The surface in play on the plasmid stabilization protein from Campylobacterales is a mixed one: oily side chains sit among lysines and acids, where the end of a helix, a loop and neighbouring strands come together. The binder is a nanobody, numbered here straight along its chain. Every structure and every effect on binding below is a model's reasonable guess, not a measurement.

Target sequence: MKIEIEYLKKPHKFFAKNSHILTKAQSNQLIIKAIKKILLIEDINVDVKNLKGNLKDYYRVRQGKVRILFEFQNNTIIIKAIVNDIDFRGDVYK

Starting nanobody: QVQLQESGGGLVQAGGSLRLSCAASGNTSSIFSMGWYRQAPGKEREFVAAIIRNGFTAYADSVKGRFTISRDNAKNTVYLQMNSLKPEDTAVYYCASDFLSYWGQGTQVTVSS

Co-folded model of the target and the binder:
């Protein structure tokens, strides 16, 4: 299984300001662990949930005070994770 | 609480096909992933295939191109279509769901040469 990770604008802004809290490399590892857990491939200790309602195709990973929002896309060979947002927990108005 | 029940196992000749089913019951409204593991005698249980609510699938390399997982969301049932079966596919097949928290009792698949 091959996983590619694409970061949109919000995550890039987060890394530019907050790499001391969460680096891109650390975010990559969390997303890979989350995908393996979502797909039942491995029982990994990662805090991942599938979202509800209008966001039902999205997943949320938490580590500490940080929340990562992503979705799957697939093609014939590669699982592509698209990271839509990285923010701090408790931002209820975004 | 979720209960999983496998069916469809049996004896089949090499090169043949078999279709497994796994029906989920209980509190099924929260289930977002279902899949299959297998365990051959003397070996560790290994991943076979999984499907999530939106239809995305994953397969172990050993079964790609031969096995197909599908899901009927209305029935909370997953299917494993196994084609071009080989003796090394002989195992007990277990259904699993949601972070490997729920497991079925298993169904025996035996592939004779």
């Amino acid at each position: 299984m091959k996983i590619e990770i694409e970061y949109l604008k919000k995550p890039h802004k987060f890394f530019a300001k907050n790499s001391h809290i969460l680096t891109k490399a650390q975010s990559n590892q969390l997303i890979i662990k989350a995908i393996k857990k979502i797909l039942l491939i491995e029982d990994i200790n990662v805090d991942v949930k599938n979202l509800k309602g209008n966001l039902k195709d999205y997943y949320r990973v938490r580590q500490g005070k940080v929340r990562i929002l992503f979705e799957f896309q697939n093609n014939t060979i590669i699982i592509k994770a698209i990271v839509n947002d990285i923010d701090f927990r408790g931002d209820v108005y975004k | 609480q979720v209960q999983l029940q496998e069916s469809g196992g049996g004896l089949v000749q090499a090169g043949g096909s078999l279709r497994l089913s796994c029906a989920a019951s209980g509190n099924t409204s929260s289930i977002f992933s279902m899949g299959w593991y297998r365990q051959a005698p003397g070996k560790e249980r290994e991943f076979v295939a999984a499907i999530i609510r939106n239809g995305f699938t994953a397969y172990a390399d050993s079964v790609k191109g031969r096995f197909t997982i599908s899901r009927d969301n209305a029935k909370n049932t997953v299917y494993l279509q196994m084609n071009s079966l080989k003796p090394e596919d002989t195992a007990v097949y277990y259904c699993a769901s949601d972070f490997l928290s729920y497991w079925g009792q298993g169904t025996q698949v035996t592939v004779s040469s």

On the target, K37, I38 and L39 belong to the helix and L40, I41, E42 and D43 to the loop, while V48, N50, Y59, F72, Q73, N74 and I79 lie in strands. The model cannot place the starting nanobody with confidence, so its contacts are unknown. It is the first current lead.

Round 1 swaps two CDR3 residues, F99Y/S101D. What F99 and S101 touch beforehand can't be said. On this prediction, F99Y/S101D would make binding stronger. Y99 now lies against target K37, V48 and K49 and hydrogen-bonds to the backbone of N50; D101 has no steady contact. A tyrosine can be greasy and polar at once, which probably suits this spot, though the two swaps are not separated. Both carry forward.

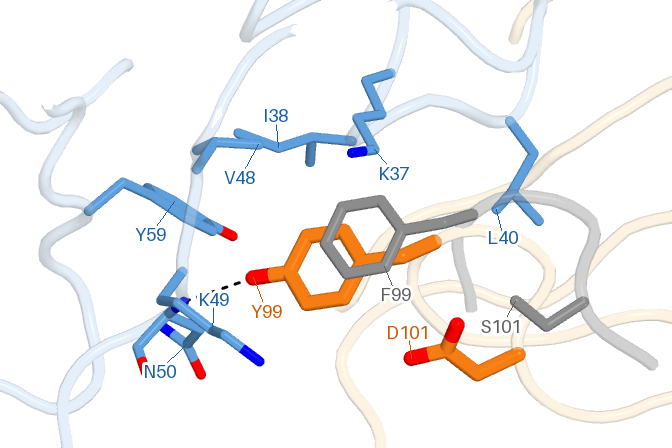
F99Y/S101D, with the old side chains gray, the new ones orange and target residues K37, I38, L40, V48, K49, N50 and Y59 blue. The close-ups each come from a single predicted structure, whose polar contacts are dashed; the text goes by what most predictions agree on, which may be fewer bonds.

Round 2 is a single CDR2 swap, A50I. The small A50 sits against target L40. With A50I applied, binding to the target is presumably much reduced. The model loses its confident placement of the binder, so I50 has no contacts to report. The likely reason is bulk: isoleucine is as oily as this spot could ask for, but larger than alanine. The current lead stays.

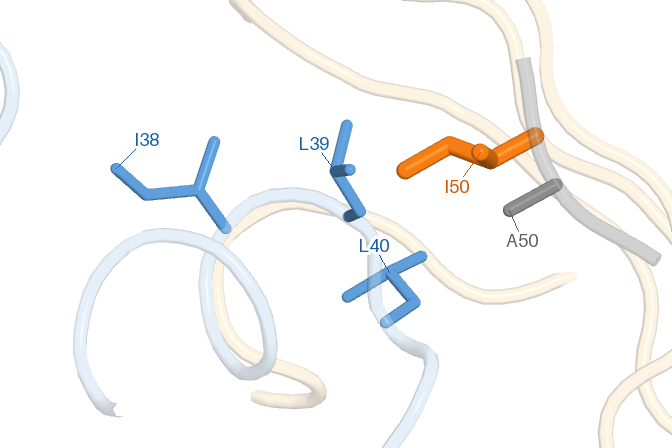
A50I beside target residues I38, L39 and L40.

Round 3 pairs F32R in CDR1 with Y99S in CDR3. F32 rests on target I38, N50 and Y59; Y99 has the contacts gained in round 1. F32R/Y99S on the target: probable impairment, in the model's view. Neither new residue can be placed reliably. Two aromatic rings disappear at once, which may be the cost, but the pair doesn't show which loss matters more. Neither swap is kept.

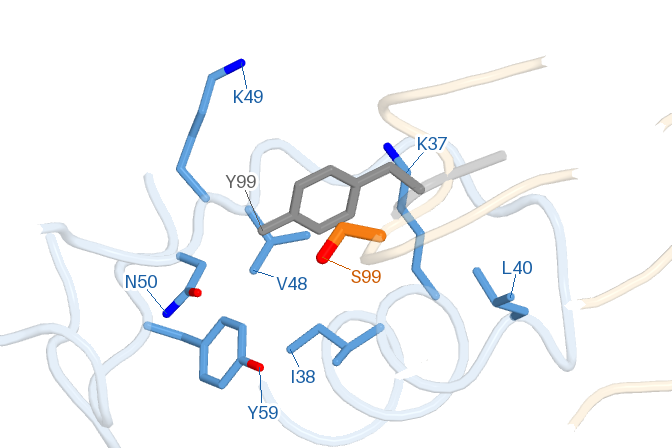
Y99S, near target residues K37, I38, L40, V48, K49, N50 and Y59.

Round 4 stays in CDR3 with S97T/Y99T. S97 only grazes target L40, while Y99 does much more, against K37, V48, K49 and the N50 backbone. According to the prediction, S97T/Y99T makes the binder worse at holding the target. The pose is again uncertain. Threonine keeps a hydroxyl but has no ring, so the missing aromatic surface is a plausible cause. S97T can't be ruled out as a contributor. The lead is unchanged.

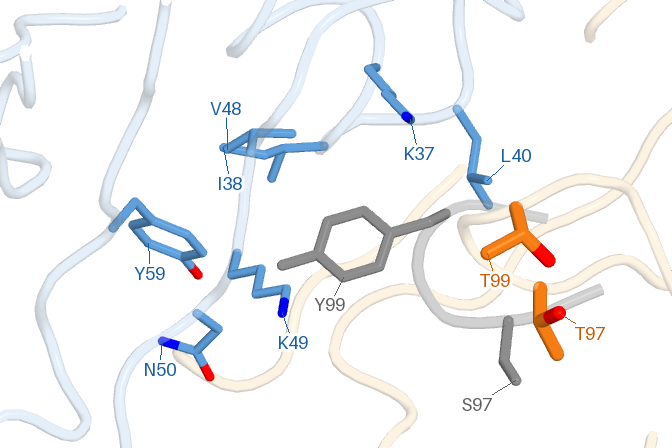
S97T/Y99T, with target residues K37, I38, L40, V48, K49, N50 and Y59.

Round 5 combines F32D in CDR1 with A58N in CDR2. F32 lies on target I38, N50 and Y59; A58 makes only slight contact with I41. Given F32D/A58N, the variant is expected to equal the current lead in binding the target. D32 stays against N50 and Y59 and adds a hydrogen bond to Y59, N58 reaches L39, and Y99 gains I38 but loses its bond to the N50 backbone. Gains and losses may simply offset. The lead stays as it was.

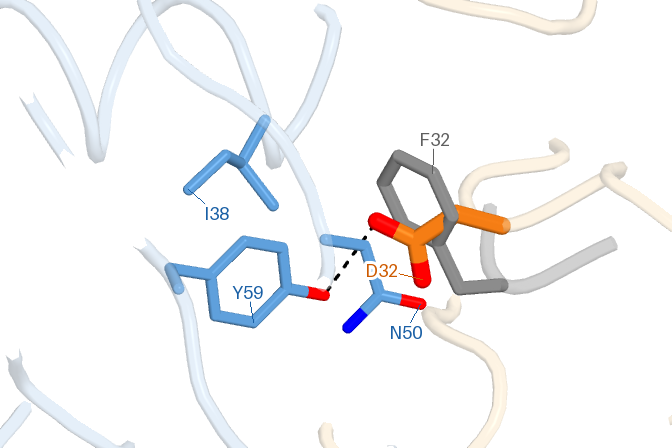
F32D beside target residues I38, N50 and Y59.

Round 6 tries S33D in CDR1 with F56Y in CDR2. S33 hydrogen-bonds to the backbone of target I38 and touches L40; F56 lies on L39, N74 and I79. In simulations of the complex, the S33D/F56Y variant is predicted to bind less favorably than the current lead. D33 keeps L40 but not the bond to I38, Y56 loses I79, and F32, itself unaltered, loses all its contacts. The lost contacts probably account for the drop, without saying which swap starts it. Both are dropped.

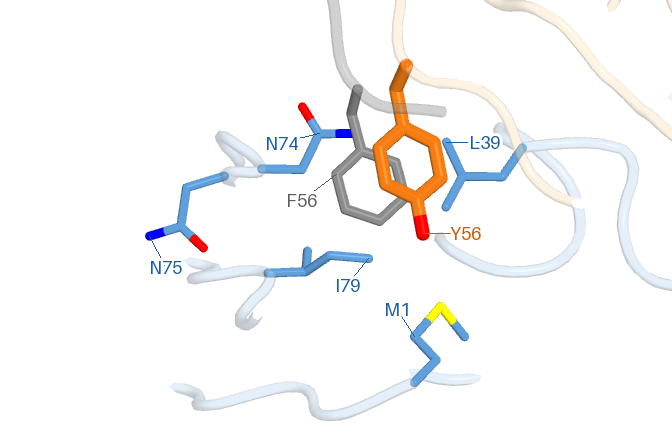
F56Y, with target residues M1, L39, N74, N75 and I79.

Round 7 goes to the tip of CDR2 with N54Y/G55Q. N54 lightly brushes target F72 and N74, and G55 has no steady contact. On this prediction, N54Y/G55Q would make binding much weaker. No dependable pose remains. Both side chains are far larger than those they replace, so crowding is a fair guess, though the blame can't be divided. The lead holds.

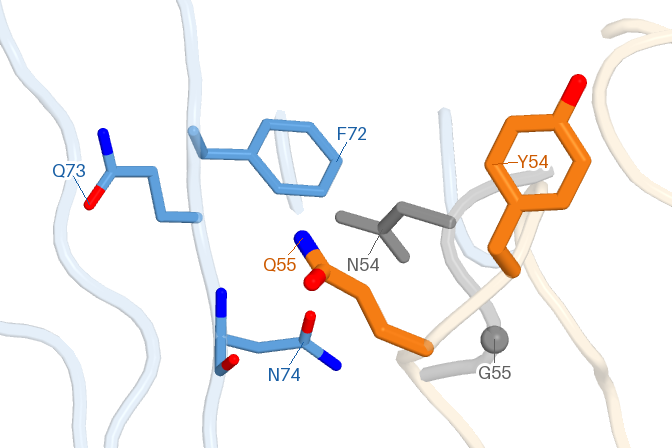
N54Y/G55Q laid onto the earlier design's pose, near target residues F72, Q73 and N74.

Round 8 trims two side chains, A58G in CDR2 and L100A in CDR3. A58 just meets target I41, while L100 lies against L40 and D43. With A58G/L100A applied, binding to the target is presumably far lower. The binder can no longer be placed with confidence. The lost oily surface of L100 is the likelier culprit, given how little A58 touches, but the pair leaves this open. The lead is still the round 1 design.

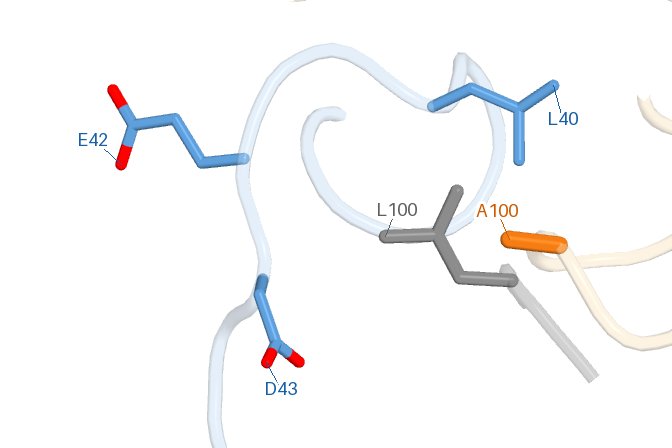
L100A, with target residues L40, E42 and D43.

Round 9 brings F32D back, now with I52T in CDR2. F32 covers target I38, N50 and Y59; I52 sits on L39 and F72. F32D/I52T on the target: probable improvement, as modelled. D32 hydrogen-bonds to Y59 and rests on it, Y99 gains I38, and T52 has only light contact with I38, L39 and Y59. The bond from Y99 to the N50 backbone is gone, and R53 now sits near K52, a like charge. The contacts don't plainly explain the gain. Both swaps join the lead.

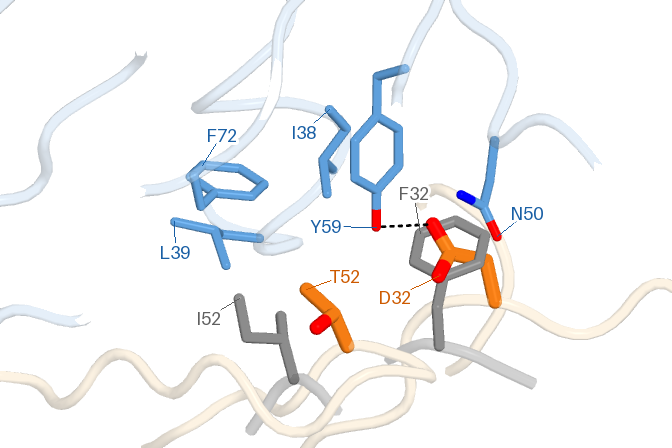
F32D/I52T, with target residues I38, L39, N50, Y59 and F72.

Round 10 swaps S29K in CDR1. S29 merely skims target K52. According to the prediction, S29K makes the binder no better or worse at holding the target. K29 still only skims K52, and F56 picks up Q73. With so loose a contact, the extra positive charge probably has little to act on. S29 stays.

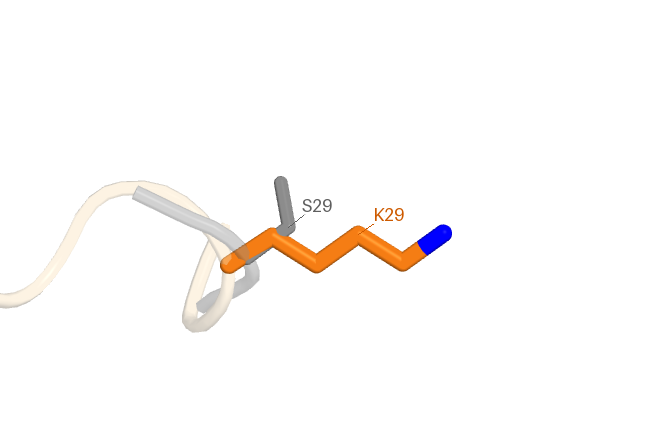
S29K, where no target residue is close enough to be drawn.

Round 11 swaps A58F in CDR2. A58, in the current lead, touches target L39. Given A58F, the variant is expected to surpass the current lead in binding the target. F58 spreads over M1, L39, I41 and I79, while Y37 gives up L40. A large oily ring among oily neighbours is the likely reason, and here the swap stands alone. F58 carries forward.

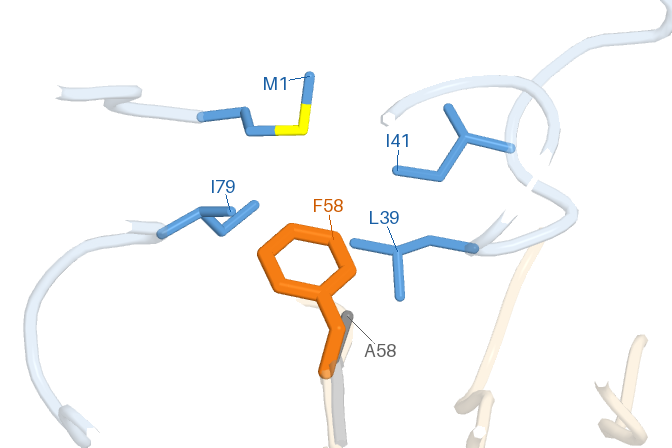
A58F among target residues M1, L39, I41 and I79.

Round 12 swaps F56V, also in CDR2. F56 rests on target L39, F72 and I79. In simulations of the complex, the F56V variant is predicted to bind more favorably than the current lead. V56 leaves L39 and I79, keeps F72 and adds Q73 and N74. Next to it, the T57 backbone gains a hydrogen bond to N74, while N54 loses its own to the K56 backbone. The smaller side chain may let this stretch settle better against the strands. V56 is kept.

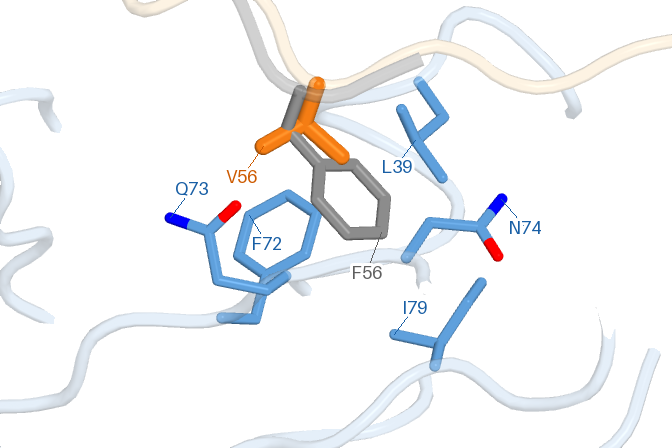
F56V, with target residues L39, F72, Q73, N74 and I79.

Round 13 changes two CDR3 residues, A96S/D98G. Each has only marginal contact with target L40. On this prediction, A96S/D98G would make binding stronger. S96 is as marginal as before, G98 touches nothing steadily, and L100 newly reaches E42. That is a small change in contacts, not enough to explain the result or to credit either swap. Both join the lead.

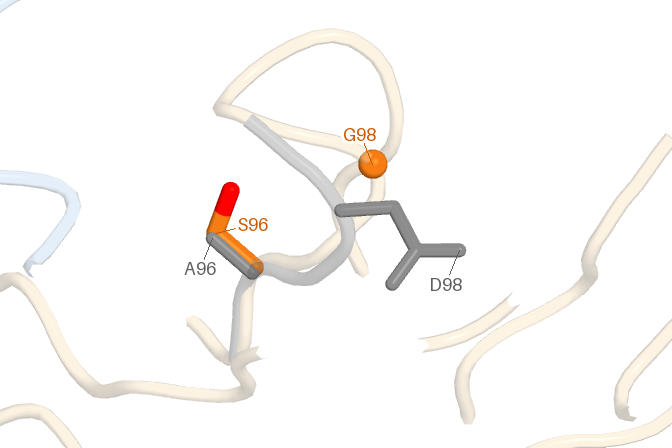
A96S/D98G, where no target residue is close enough to be drawn.

Round 14 pairs S33G in CDR1 with F58L in CDR2. S33 hydrogen-bonds to the backbone of target I38 and sits on L40; F58 covers M1, L39, I41 and I79. With S33G/F58L applied, binding to the target is presumably greatly reduced. G33 has no side chain to make that bond, L58 loses I79, and framework F47 comes away from L40 and I41. Lost polar and oily contacts both plausibly contribute. The lead keeps S33 and F58.

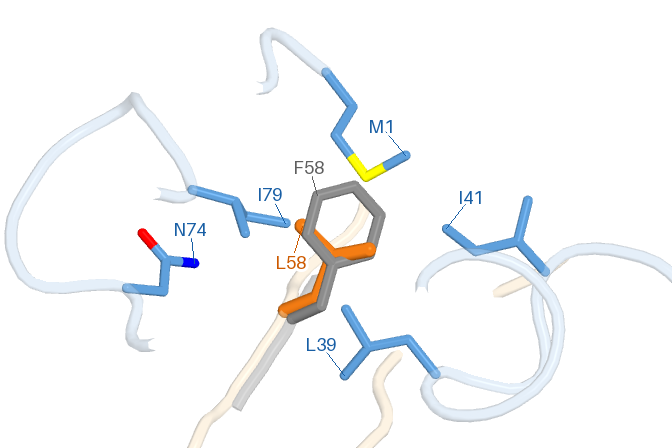
F58L, with target residues M1, L39, I41, N74 and I79.

Round 15 combines A50L in CDR2 with Y99T in CDR3. A50 lies on target L39 and L40, and Y99 on K37 and I38. A50L/Y99T on the target: probable impairment, and a large one by the model's estimate. The pose is lost. Too much bulk at 50 and too little ring at 99 would each fit the earlier rounds, but this pair can't apportion the damage. Neither is kept.

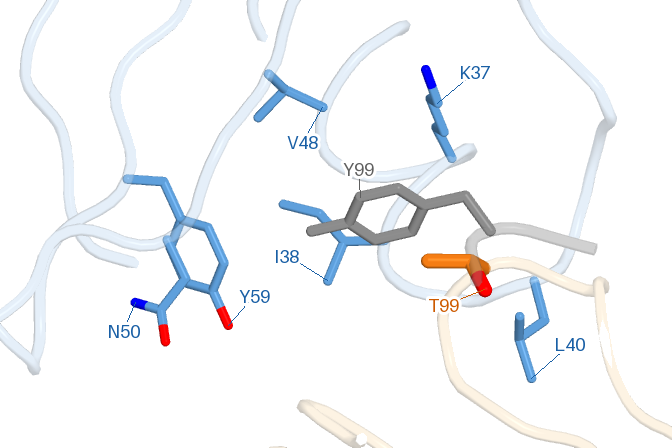
Y99T, near target residues K37, I38, L40, V48, N50 and Y59.

Round 16 swaps G35N in CDR1. G35 has only a faint contact with target L40. According to the prediction, G35N makes the binder much worse at holding the target. The model no longer settles on a pose. Asparagine puts a polar side chain where there was none, and there may be no room for it. G35 stays.

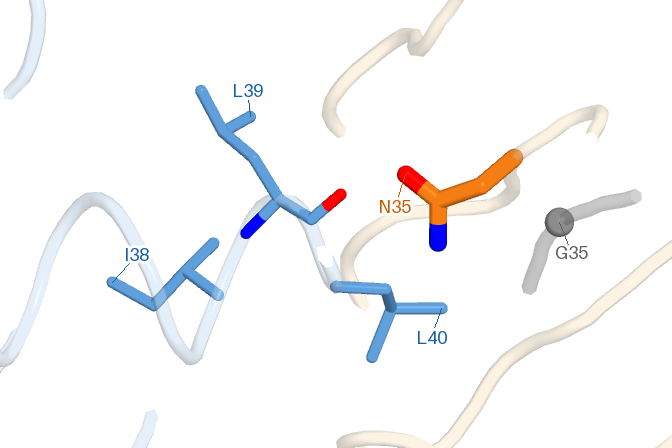
G35N, with target residues I38, L39 and L40.

Round 17 pairs T57V in CDR2 with L100F in CDR3. The T57 backbone hydrogen-bonds to target N74; L100 lies on L40, E42 and D43. Given T57V/L100F, the variant is expected to equal the current lead in binding the target. V57 keeps the bond, which doesn't depend on the side chain, and F100 meets the same three residues. One oily side chain apparently serves as well as the other. The lead is unchanged.

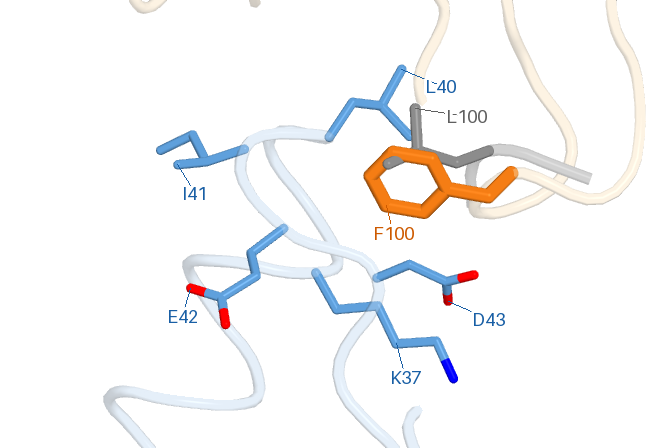
L100F, with target residues K37, L40, I41, E42 and D43.

Round 18 pairs A50P with R53H, both in CDR2. A50 sits on target L39 and L40; R53 points its charge near that of K52. In simulations of the complex, the A50P/R53H variant is predicted to bind as favorably as the current lead. P50 keeps both leucines, and H53 hydrogen-bonds to the K56 backbone. Proline is compact, which may be why it passes here. Neither swap is taken up.

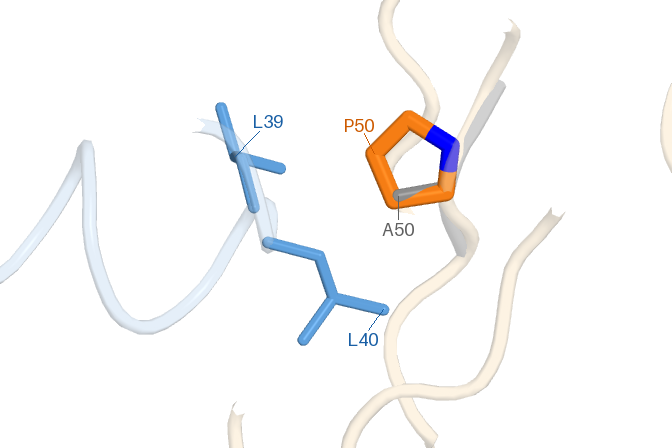
A50P beside target residues L39 and L40.

The best design overall is therefore the round 13 lead, carrying F32D, I52T, F56V, A58F, A96S, D98G, F99Y and S101D. It is predicted to bind far better than the starting nanobody, with an interface modelled confidently.

Final nanobody: QVQLQESGGGLVQAGGSLRLSCAASGNTSSIDSMGWYRQAPGKEREFVAAITRNGVTFYADSVKGRFTISRDNAKNTVYLQMNSLKPEDTAVYYCSSGYLDYWGQGTQVTVSS

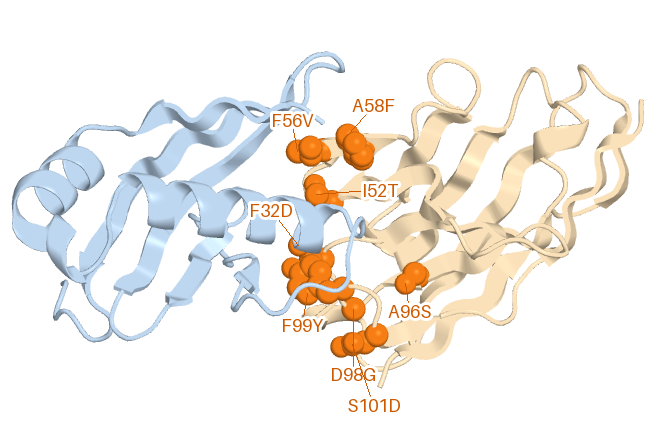
The whole final complex, target pale blue and binder pale orange, with the side chains that differ from the start as orange spheres.

What the predictions favor on this target is an oily core with a few well-placed polar contacts. Position 58 wants a large aromatic: F58 covers M1, L39, I41 and I79, and its predicted gain comes from a swap made alone. Position 56 favors the smaller valine, against F72 and Q73. Position 50 needs something compact, since isoleucine alone is predicted to be very costly there, while alanine works and proline seems tolerated. Position 35 should stay glycine.

In CDR3, tyrosine at 99 looks valuable against K37 and I38; serine and threonine appear only in losing pairs, so the case is strong but not isolated. Position 100 wants an oily side chain, leucine or phenylalanine, over L40, E42 and D43, and alanine is best avoided, with the same reservation.

For polar contacts, serine at 33 reaches the I38 backbone, and both pairs that replace it are predicted to lose ground. Aspartate at 32 can hydrogen-bond to Y59. Large side chains at 54 and 55 together look harmful. Position 29 seems indifferent, and the predicted benefits seen with I52T and with A96S/D98G still lack a clear explanation.